# Fitting a nanobody to the helices and strands of ribosomal protein bL17

A binder for this site on bacterial large ribosomal subunit protein bL17 faces a mixed chemical problem. Leucine, isoleucine and alanine offer greasy surface, but they lie among charged side chains, a histidine and exposed strand backbone. Burying the nonpolar parts can pay, provided the neighboring polar groups keep their water or find new partners.

The target sequence: MHRHGYKGRKFGRERDQRRALLKGLADALIIHESIETTKHKAKDLRPYTEKLITKAKKGGLHRRRQVISKLNTLDAAHKLFDDIAPKLVGRSSGYLRIVVTTTRRGDNAQMARISFVDDLKAPAKKAGEAKPTIKSAKVSDEKTEKGTK

The starting nanobody, 124 residues long: QVQLVESGGGLVQAGGSLRLSCAASERTFRFYAMGWFRQAPGKEREFVAAIDFLGGETDYADSVKGRFTISRDNNKNTISLQMNSLKPEDTAVYYCAARPQVIPSSEEGDYSHWGQGTQVTVSS

Predicted complex (target, then binder):
């Protein structure tokens, strides 16, 4: 009966403010790749953002549109799809880590840092750097060029 | 490049009010916590006020609580400091600053981008 735009939109002000906060925190986490916030907010943000990461890894226009609706900016959505997700191809779950940091003096809030587990700022693989044998690769190419069909 | 520009400074009588504004030219500053700091002649730069990236959480130095109000408008990329009940000791250069985090900080070293400053002079 009420399948069209009836409802859901009549949430209380506090629920709408919570959703806007989560959207903004997810944007900021994607942009900064590591953020500090209260422990409670970090715990809420982790599943919210990991669902977006999973959609970005799967790809596709439909999933990109879904992620855009869950973020405040296109910049964050495109970064997640085009930059971050390709760097997470080797990881199937557990994309984000929460580390408890300090207690904030003013209100005694327990603070935590939420960040990506993988190093997203390192474009080159460390493990691969130990054995760059360019000579063998080039020598093989030159030798194989002698082969005719 | 740093592109924070303060405005609204000037000369005002004690007990008066001023509103400082900070224009952020880059849209990415909407993901930053923002702060105001000030430096009086011969003194170290000190914290005045800070606001989280969405405007929901603020922090103030004890010396300005109840007199100053920090706010932001992310649609206009501006951060404001409303200064009421001004005192001669509020005389300083006021700096806008941006922190690459979502929560405010009173620590000068947490801020990565700084404006050039605007002079506020409060006469008795």
């Amino acid at each position: 009966m009420h399948r069209h735009g009836y409802k859901g939109r009549k949430f209380g002000r506090e629920r709408d403010q919570r959703r806007a906060l989560l959207k903004g925190l997810a944007d900021a986490l994607i942009i900064h790749e590591s953020i500090e916030t209260t422990k409670h907010k970090a715990k809420d943000l982790r599943p919210y953002t990991e669902k977006l990461i999973t959609k970005a890894k799967k790809g596709g226009l439909h999933r990109r549109r879904q992620v855009i609706s869950k973020l405040n900016t296109l910049d964050a959505a495109h970064k997640l799809f085009d930059d971050i997700a390709p760097k997470l191809v080797g990881r199937s779950s557990g994309y984000l880590r929460i580390v408890v940091t300090t207690t904030r003096r003013g209100d005694n809030a327990q603070m935590a840092r939420i960040s990506f587990v993988d190093d997203l700022k390192a474009p080159a693989k460390k493990a691969g750097e130990a054995k760059p044998t360019i000579k063998s690769a080039k020598v093989s190419d030159e030798k194989t060029e002698k082969g005719t069909k | 490049q740093v592109q924070l520009v303060e405005s609204g400074g000037g000369l005002v009588q004690a007990g008066g009010s001023l509103r400082l504004s900070c224009a952020a030219s880059e849209r990415t500053f909407r993901f930053y916590a923002m702060g105001w700091f000030r430096q009086a002649p011969g003194k170290e730069r000190e914290f005045v006020a800070a606001i989280d990236f969405l405007g929901g959480e603020t922090d103030y130095a004890d010396s300005v609580k109840g007199r100053f109000t920090i706010s932001r408008d992310n649609n206009k990329n501006t951060i404001s400091l409303q200064m009421n009940s001004l005192k001669p000791e509020d005389t300083a250069v006021y700096y806008c600053a941006a922190r690459p985090q979502v929560i405010p900080s009173s620590e000068e070293g947490d801020y990565s981008h700084w404006g050039q400053g605007t002079q506020v002079t409060v006469s008795s």

All structures and outcomes here are predictions from computation, and none has been checked by experiment. Residues are numbered sequentially along each chain, without an antibody numbering scheme. A script chose the substitutions, all in the nanobody, and each round was compared with the best design so far, the incumbent.

## The helical face and the strands beside it

Round 1 made p.Phe53Val in CDR2, and the variant was predicted to bind far more weakly. Phe53 had rested against the target's helical Gly24 and Leu25, whereas with valine the nanobody could not be placed reliably. Glycine leaves an opening on a helix surface that a broad ring can cover, and valine probably lacked the reach.

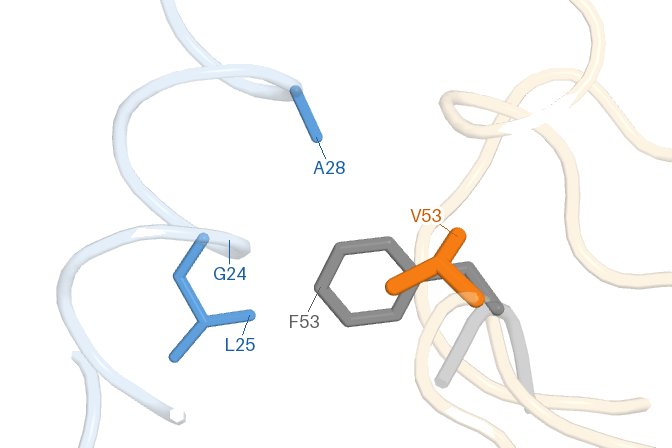
The site of p.Phe53Val near target Gly24, Leu25 and Ala28, with the old side chain gray, the new one orange and target residues blue. These views use one predicted model apiece and draw its polar contacts as dashes; a bond that most other predictions lack is treated as absent in the text.

In round 2, p.Tyr32His/p.Gln101Leu brought a large predicted loss. Tyr32 in CDR1 had leaned on target His32. Gln101 in CDR3 had hydrogen-bonded to the backbone of target Ser34 and Glu36 while touching Ile35. The variant had no dependable binding geometry. Leucine cannot make those side-chain hydrogen bonds, although either substitution could have been responsible.

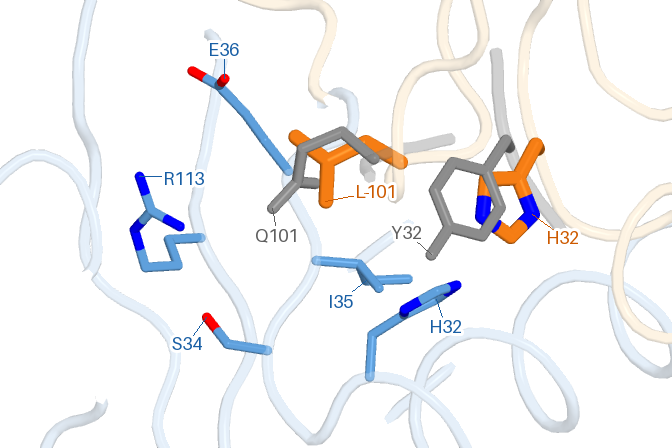
The p.Tyr32His/p.Gln101Leu pair beside target His32, Ser34, Ile35, Glu36 and Arg113.

Round 3 tried p.Arg30His/p.Arg99Asn, which was predicted to destabilize the complex severely. Arg30 in CDR1 had only grazed target Thr73, and Arg99 in CDR3 had no persistent partner on the target. Such sparse contacts do not explain why the variant's placement became uncertain.

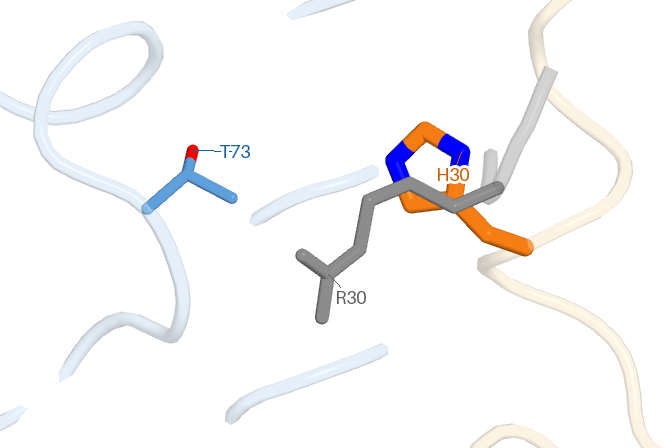
The p.Arg30His substitution next to target Thr73.

With p.Val102Phe in round 4, the nanobody was expected to be a much weaker binder. Val102 in CDR3 had nestled against target Leu25 and Ile35, where helix meets strand. Phenylalanine kept the nonpolar character but yielded no trustworthy complex, suggesting that the space was too tight for a ring.

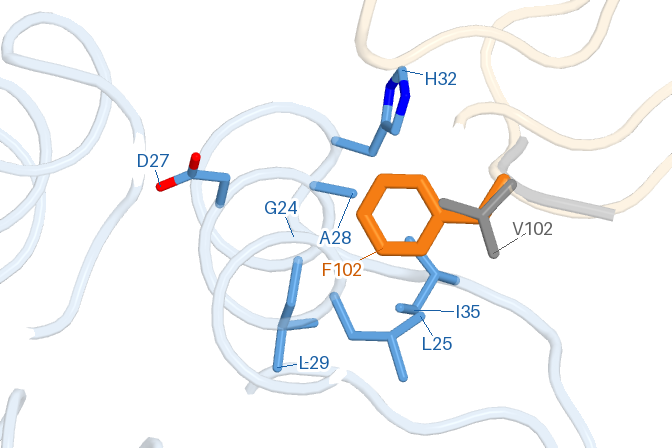
The p.Val102Phe variant overlaid on the earlier design's pose, among target residues including Leu25, Ala28 and Ile35.

Round 5 combined p.Glu57Tyr/p.Gln101Tyr, for a steep predicted loss. Glu57 in CDR2 had formed a salt bridge with target Arg104, and the variant found no convincing position. Tyrosine lacks the charge for that bridge and is a poor geometric substitute for the amide of Gln101. The two effects could not be separated.

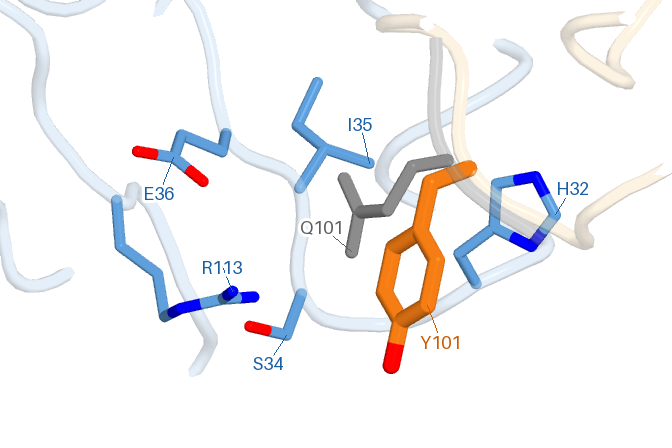
The p.Gln101Tyr substitution overlaid on the earlier design's pose, near target Ser34, Ile35 and Glu36.

Round 6 introduced p.Gln101Phe/p.Val102Trp, and modelled binding was far weaker. Large aromatics replaced both the amide that had bonded to the target's strand and the small side chain against its Leu25 and Ile35. No reliable arrangement emerged, plausibly because of crowding, lost hydrogen bonds or both.

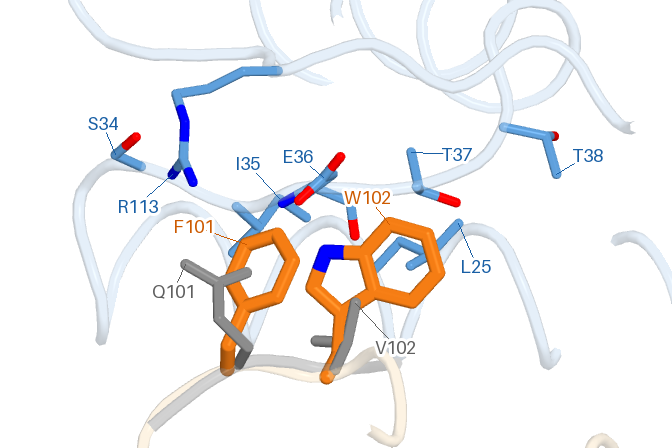
The p.Gln101Phe/p.Val102Trp variant overlaid on the earlier design's pose, with target Leu25, the stretch from Ser34 to Thr38, and Arg113.

## The outer part of CDR3

The substitution in round 7, p.Glu107Arg, was predicted to bind more tightly and became the incumbent. Neither glutamate nor arginine held a lasting contact with the target, although the nanobody's Arg30 now settled against target Thr73. The charge reversal may have acted through loop shape or longer-range electrostatics, but the contacts offered no direct explanation.

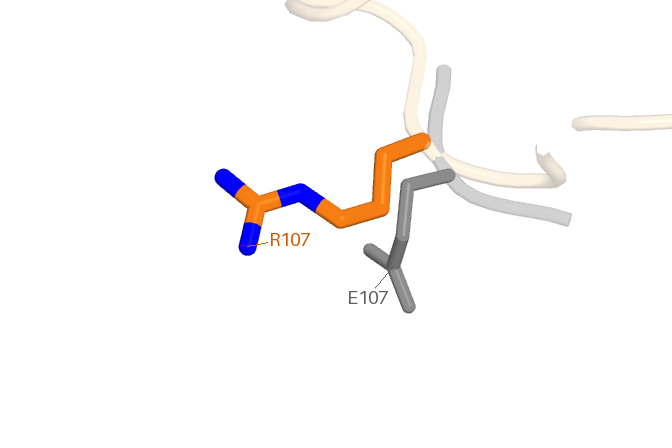
The p.Glu107Arg substitution, with no target residue close enough to be drawn.

## Around the target's histidine

Round 8 placed p.Tyr32Lys on the new incumbent and produced a large predicted loss. Tyrosine had lain against target His32, while lysine made no consistent target contact. A flat ring can offer histidine a broad surface, which a flexible, charged chain probably could not reproduce.

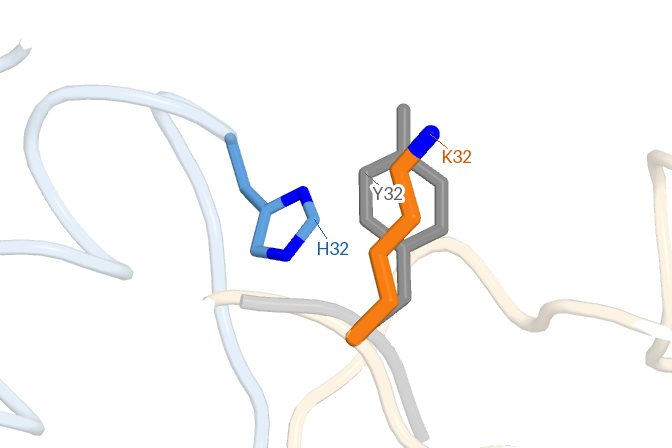
The p.Tyr32Lys substitution beside target His32.

In round 9, p.Pro100Thr was predicted to destabilize the complex greatly. Proline and threonine at this CDR3 position both merely brushed target His32, but the neighboring Gln101 lost its contact with target Ile35. Proline restricts backbone rotation, so it may have been holding the loop in a useful shape.

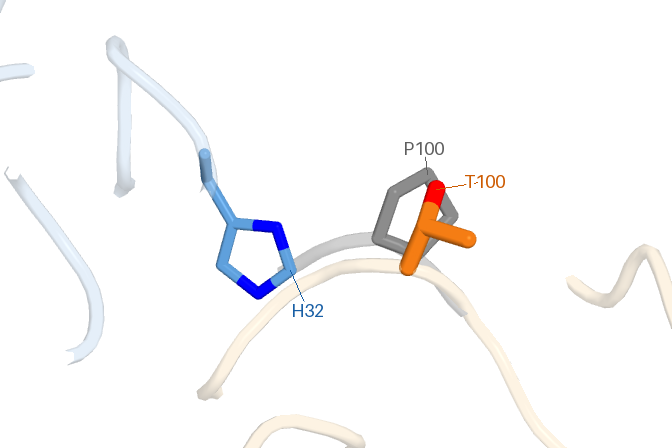
The p.Pro100Thr substitution near target His32.

Round 10 tested p.Pro100Asn, which was expected to be a weaker binder, though by less than the threonine variant. Asparagine kept the same glancing contact with target His32. This too was consistent with a structural role for proline, but the contacts did not show why asparagine cost less.

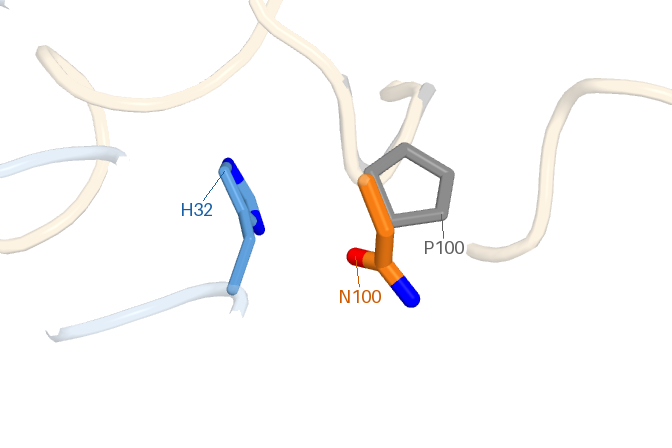
The p.Pro100Asn substitution near target His32.

Round 11 paired p.Phe29Leu/p.Phe31Thr in CDR1, a large predicted gain that made this design the incumbent, with Arg107 retained. Position 29 had no stable target contact before or after. Phe31 had touched target Asp27, Ala28, Ile31 and Thr73 and made a backbone hydrogen bond to His32. Thr31 kept that bond and the contacts with Asp27 and Ala28, gave up Ile31 and Thr73, and now pressed against His32.

Elsewhere, the nanobody's Pro100 closed onto target His32, while its Phe53 lost a contact with target Ala28. Smaller side chains may have let the loops seat better around the histidine, but neither substitution was tried alone, so the credit belonged to the pair.

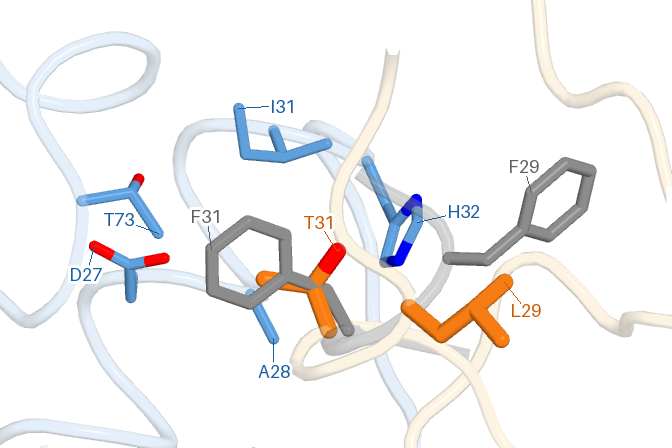
The p.Phe29Leu/p.Phe31Thr pair with target Asp27, Ala28, Ile31, His32 and Thr73.

The round 12 variant, p.Tyr32His/p.Pro100Gln, was predicted to bind much more weakly than this incumbent. Both new side chains still met target His32, and the nanobody's Arg27 gained packing against target Asp75. However, its Thr31 no longer lay against His32, and its Val102 lost target Leu25. Preserving contact at the substituted positions apparently did not preserve the fit of their neighbors.

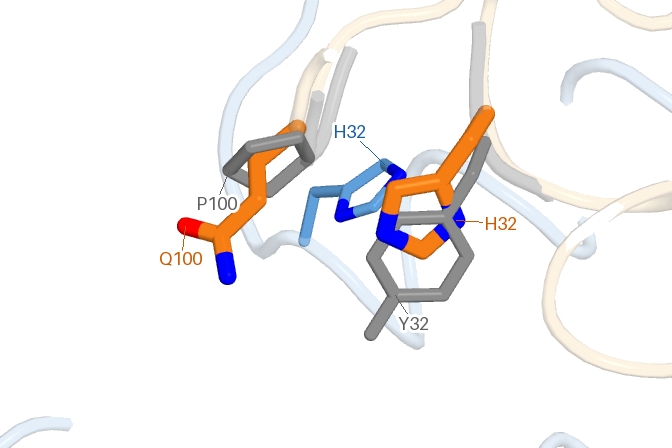
The p.Tyr32His/p.Pro100Gln pair around target His32.

## The strand backbone and the flanking contacts

Round 13 brought p.Leu54Met/p.Gln101Ile and a major predicted loss. Leu54 in CDR2 had covered target Leu21, and Gln101 had still been bonded to the backbone of target Ser34 and Glu36. The variant could not be positioned with confidence. Methionine is a fairly conservative replacement, so suspicion fell more on the missing amide, though the pairing left that unproven.

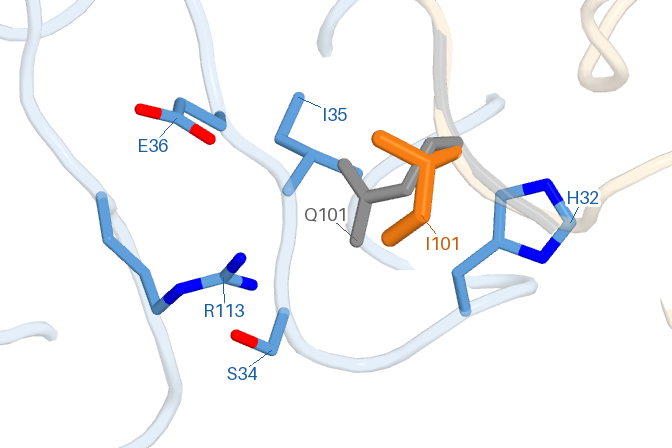
The p.Gln101Ile substitution overlaid on the earlier design's pose, near target Ser34, Ile35 and Glu36.

For p.Pro100Ile/p.Gln101Ile in round 14, the prediction was a far less stable complex. The proline against target His32 and the glutamine against the strand were both gone, and no credible binding mode remained. Adjacent isoleucines presumably supplied neither the backbone constraint nor the hydrogen bonds.

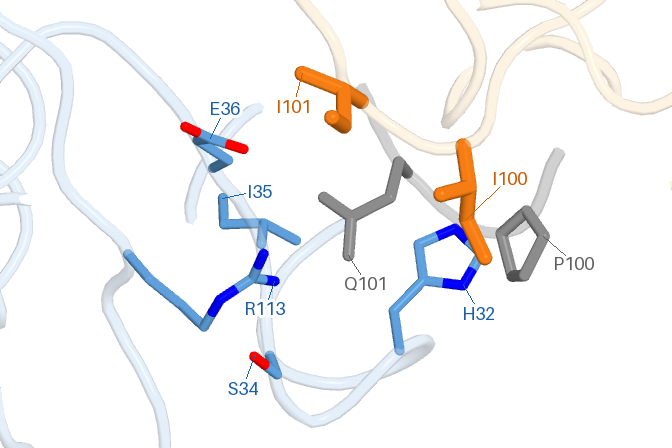
The p.Pro100Ile/p.Gln101Ile pair near target His32, Ser34, Ile35 and Glu36.

Round 15 made p.Tyr32Ile/p.Glu57Asp, which was expected to be a much weaker binder. Asp57 kept the salt bridge to target Arg104, but Ile32 only skimmed target His32. The nanobody also lost the packing of Arg30 against target Thr73 and of Thr31 against target His32. That pattern pointed toward a disturbed CDR1, although the shorter acid could have contributed.

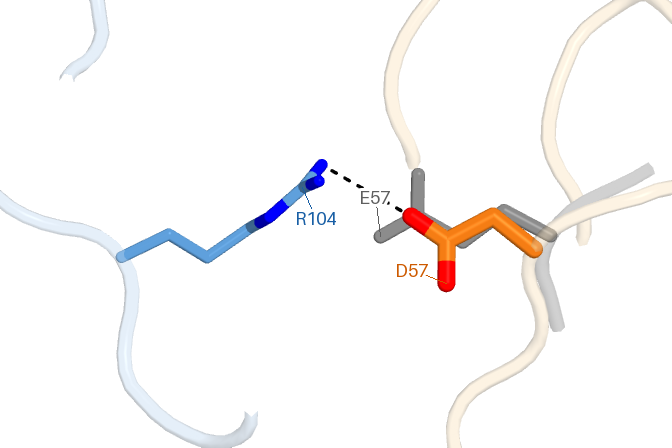
The p.Glu57Asp substitution facing target Arg104.

## What this surface asks of a binder

The best design overall came from round 11 and carried p.Phe29Leu/p.Phe31Thr/p.Glu107Arg. It had a confidently modelled interface and was predicted to bind far more tightly than the starting nanobody.

Its sequence: QVQLVESGGGLVQAGGSLRLSCAASERTLRTYAMGWFRQAPGKEREFVAAIDFLGGETDYADSVKGRFTISRDNNKNTISLQMNSLKPEDTAVYYCAARPQVIPSSREGDYSHWGQGTQVTVSS

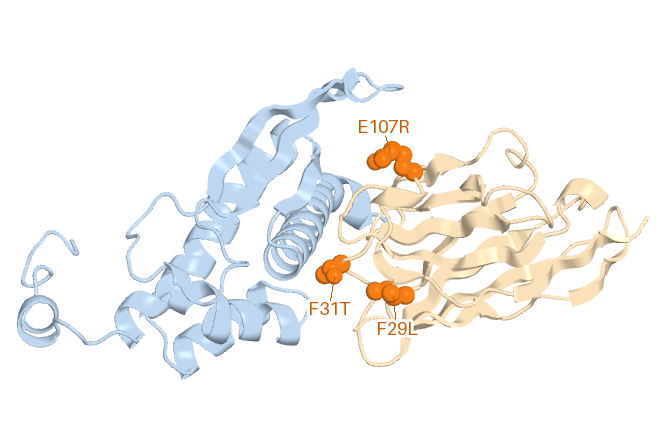
The whole final complex, with the target pale blue, the nanobody pale orange and the side chains that differ from the start as orange spheres.

On the target's helical face, the predictions favor nonpolar side chains of the right size: a broad ring at nanobody position 53 over Leu21, Gly24 and Leu25, and a compact valine at 102 against Leu25 and Ile35. The nanobody's Leu54 adds cover for target Leu21, and its Ile103, never varied, lies against target Glu36 and Met111.

Around target His32, they favor the nanobody's Thr31, Tyr32 and Pro100, with Leu29 accompanying the threonine and Arg30 reaching target Thr73. Along the strands, they favor glutamine at 101 for the backbone of target Ser34 and Glu36, and an acid at 57 for target Arg104, though neither position was changed alone. Arginine was preferred to glutamate at 107 despite having no direct partner.

The predictions argue against shrinking the nanobody's Phe53 to valine, putting an aromatic at 102, giving up the tyrosine at 32 or the proline at 100, and trading the amide of Gln101 for hydrophobic bulk.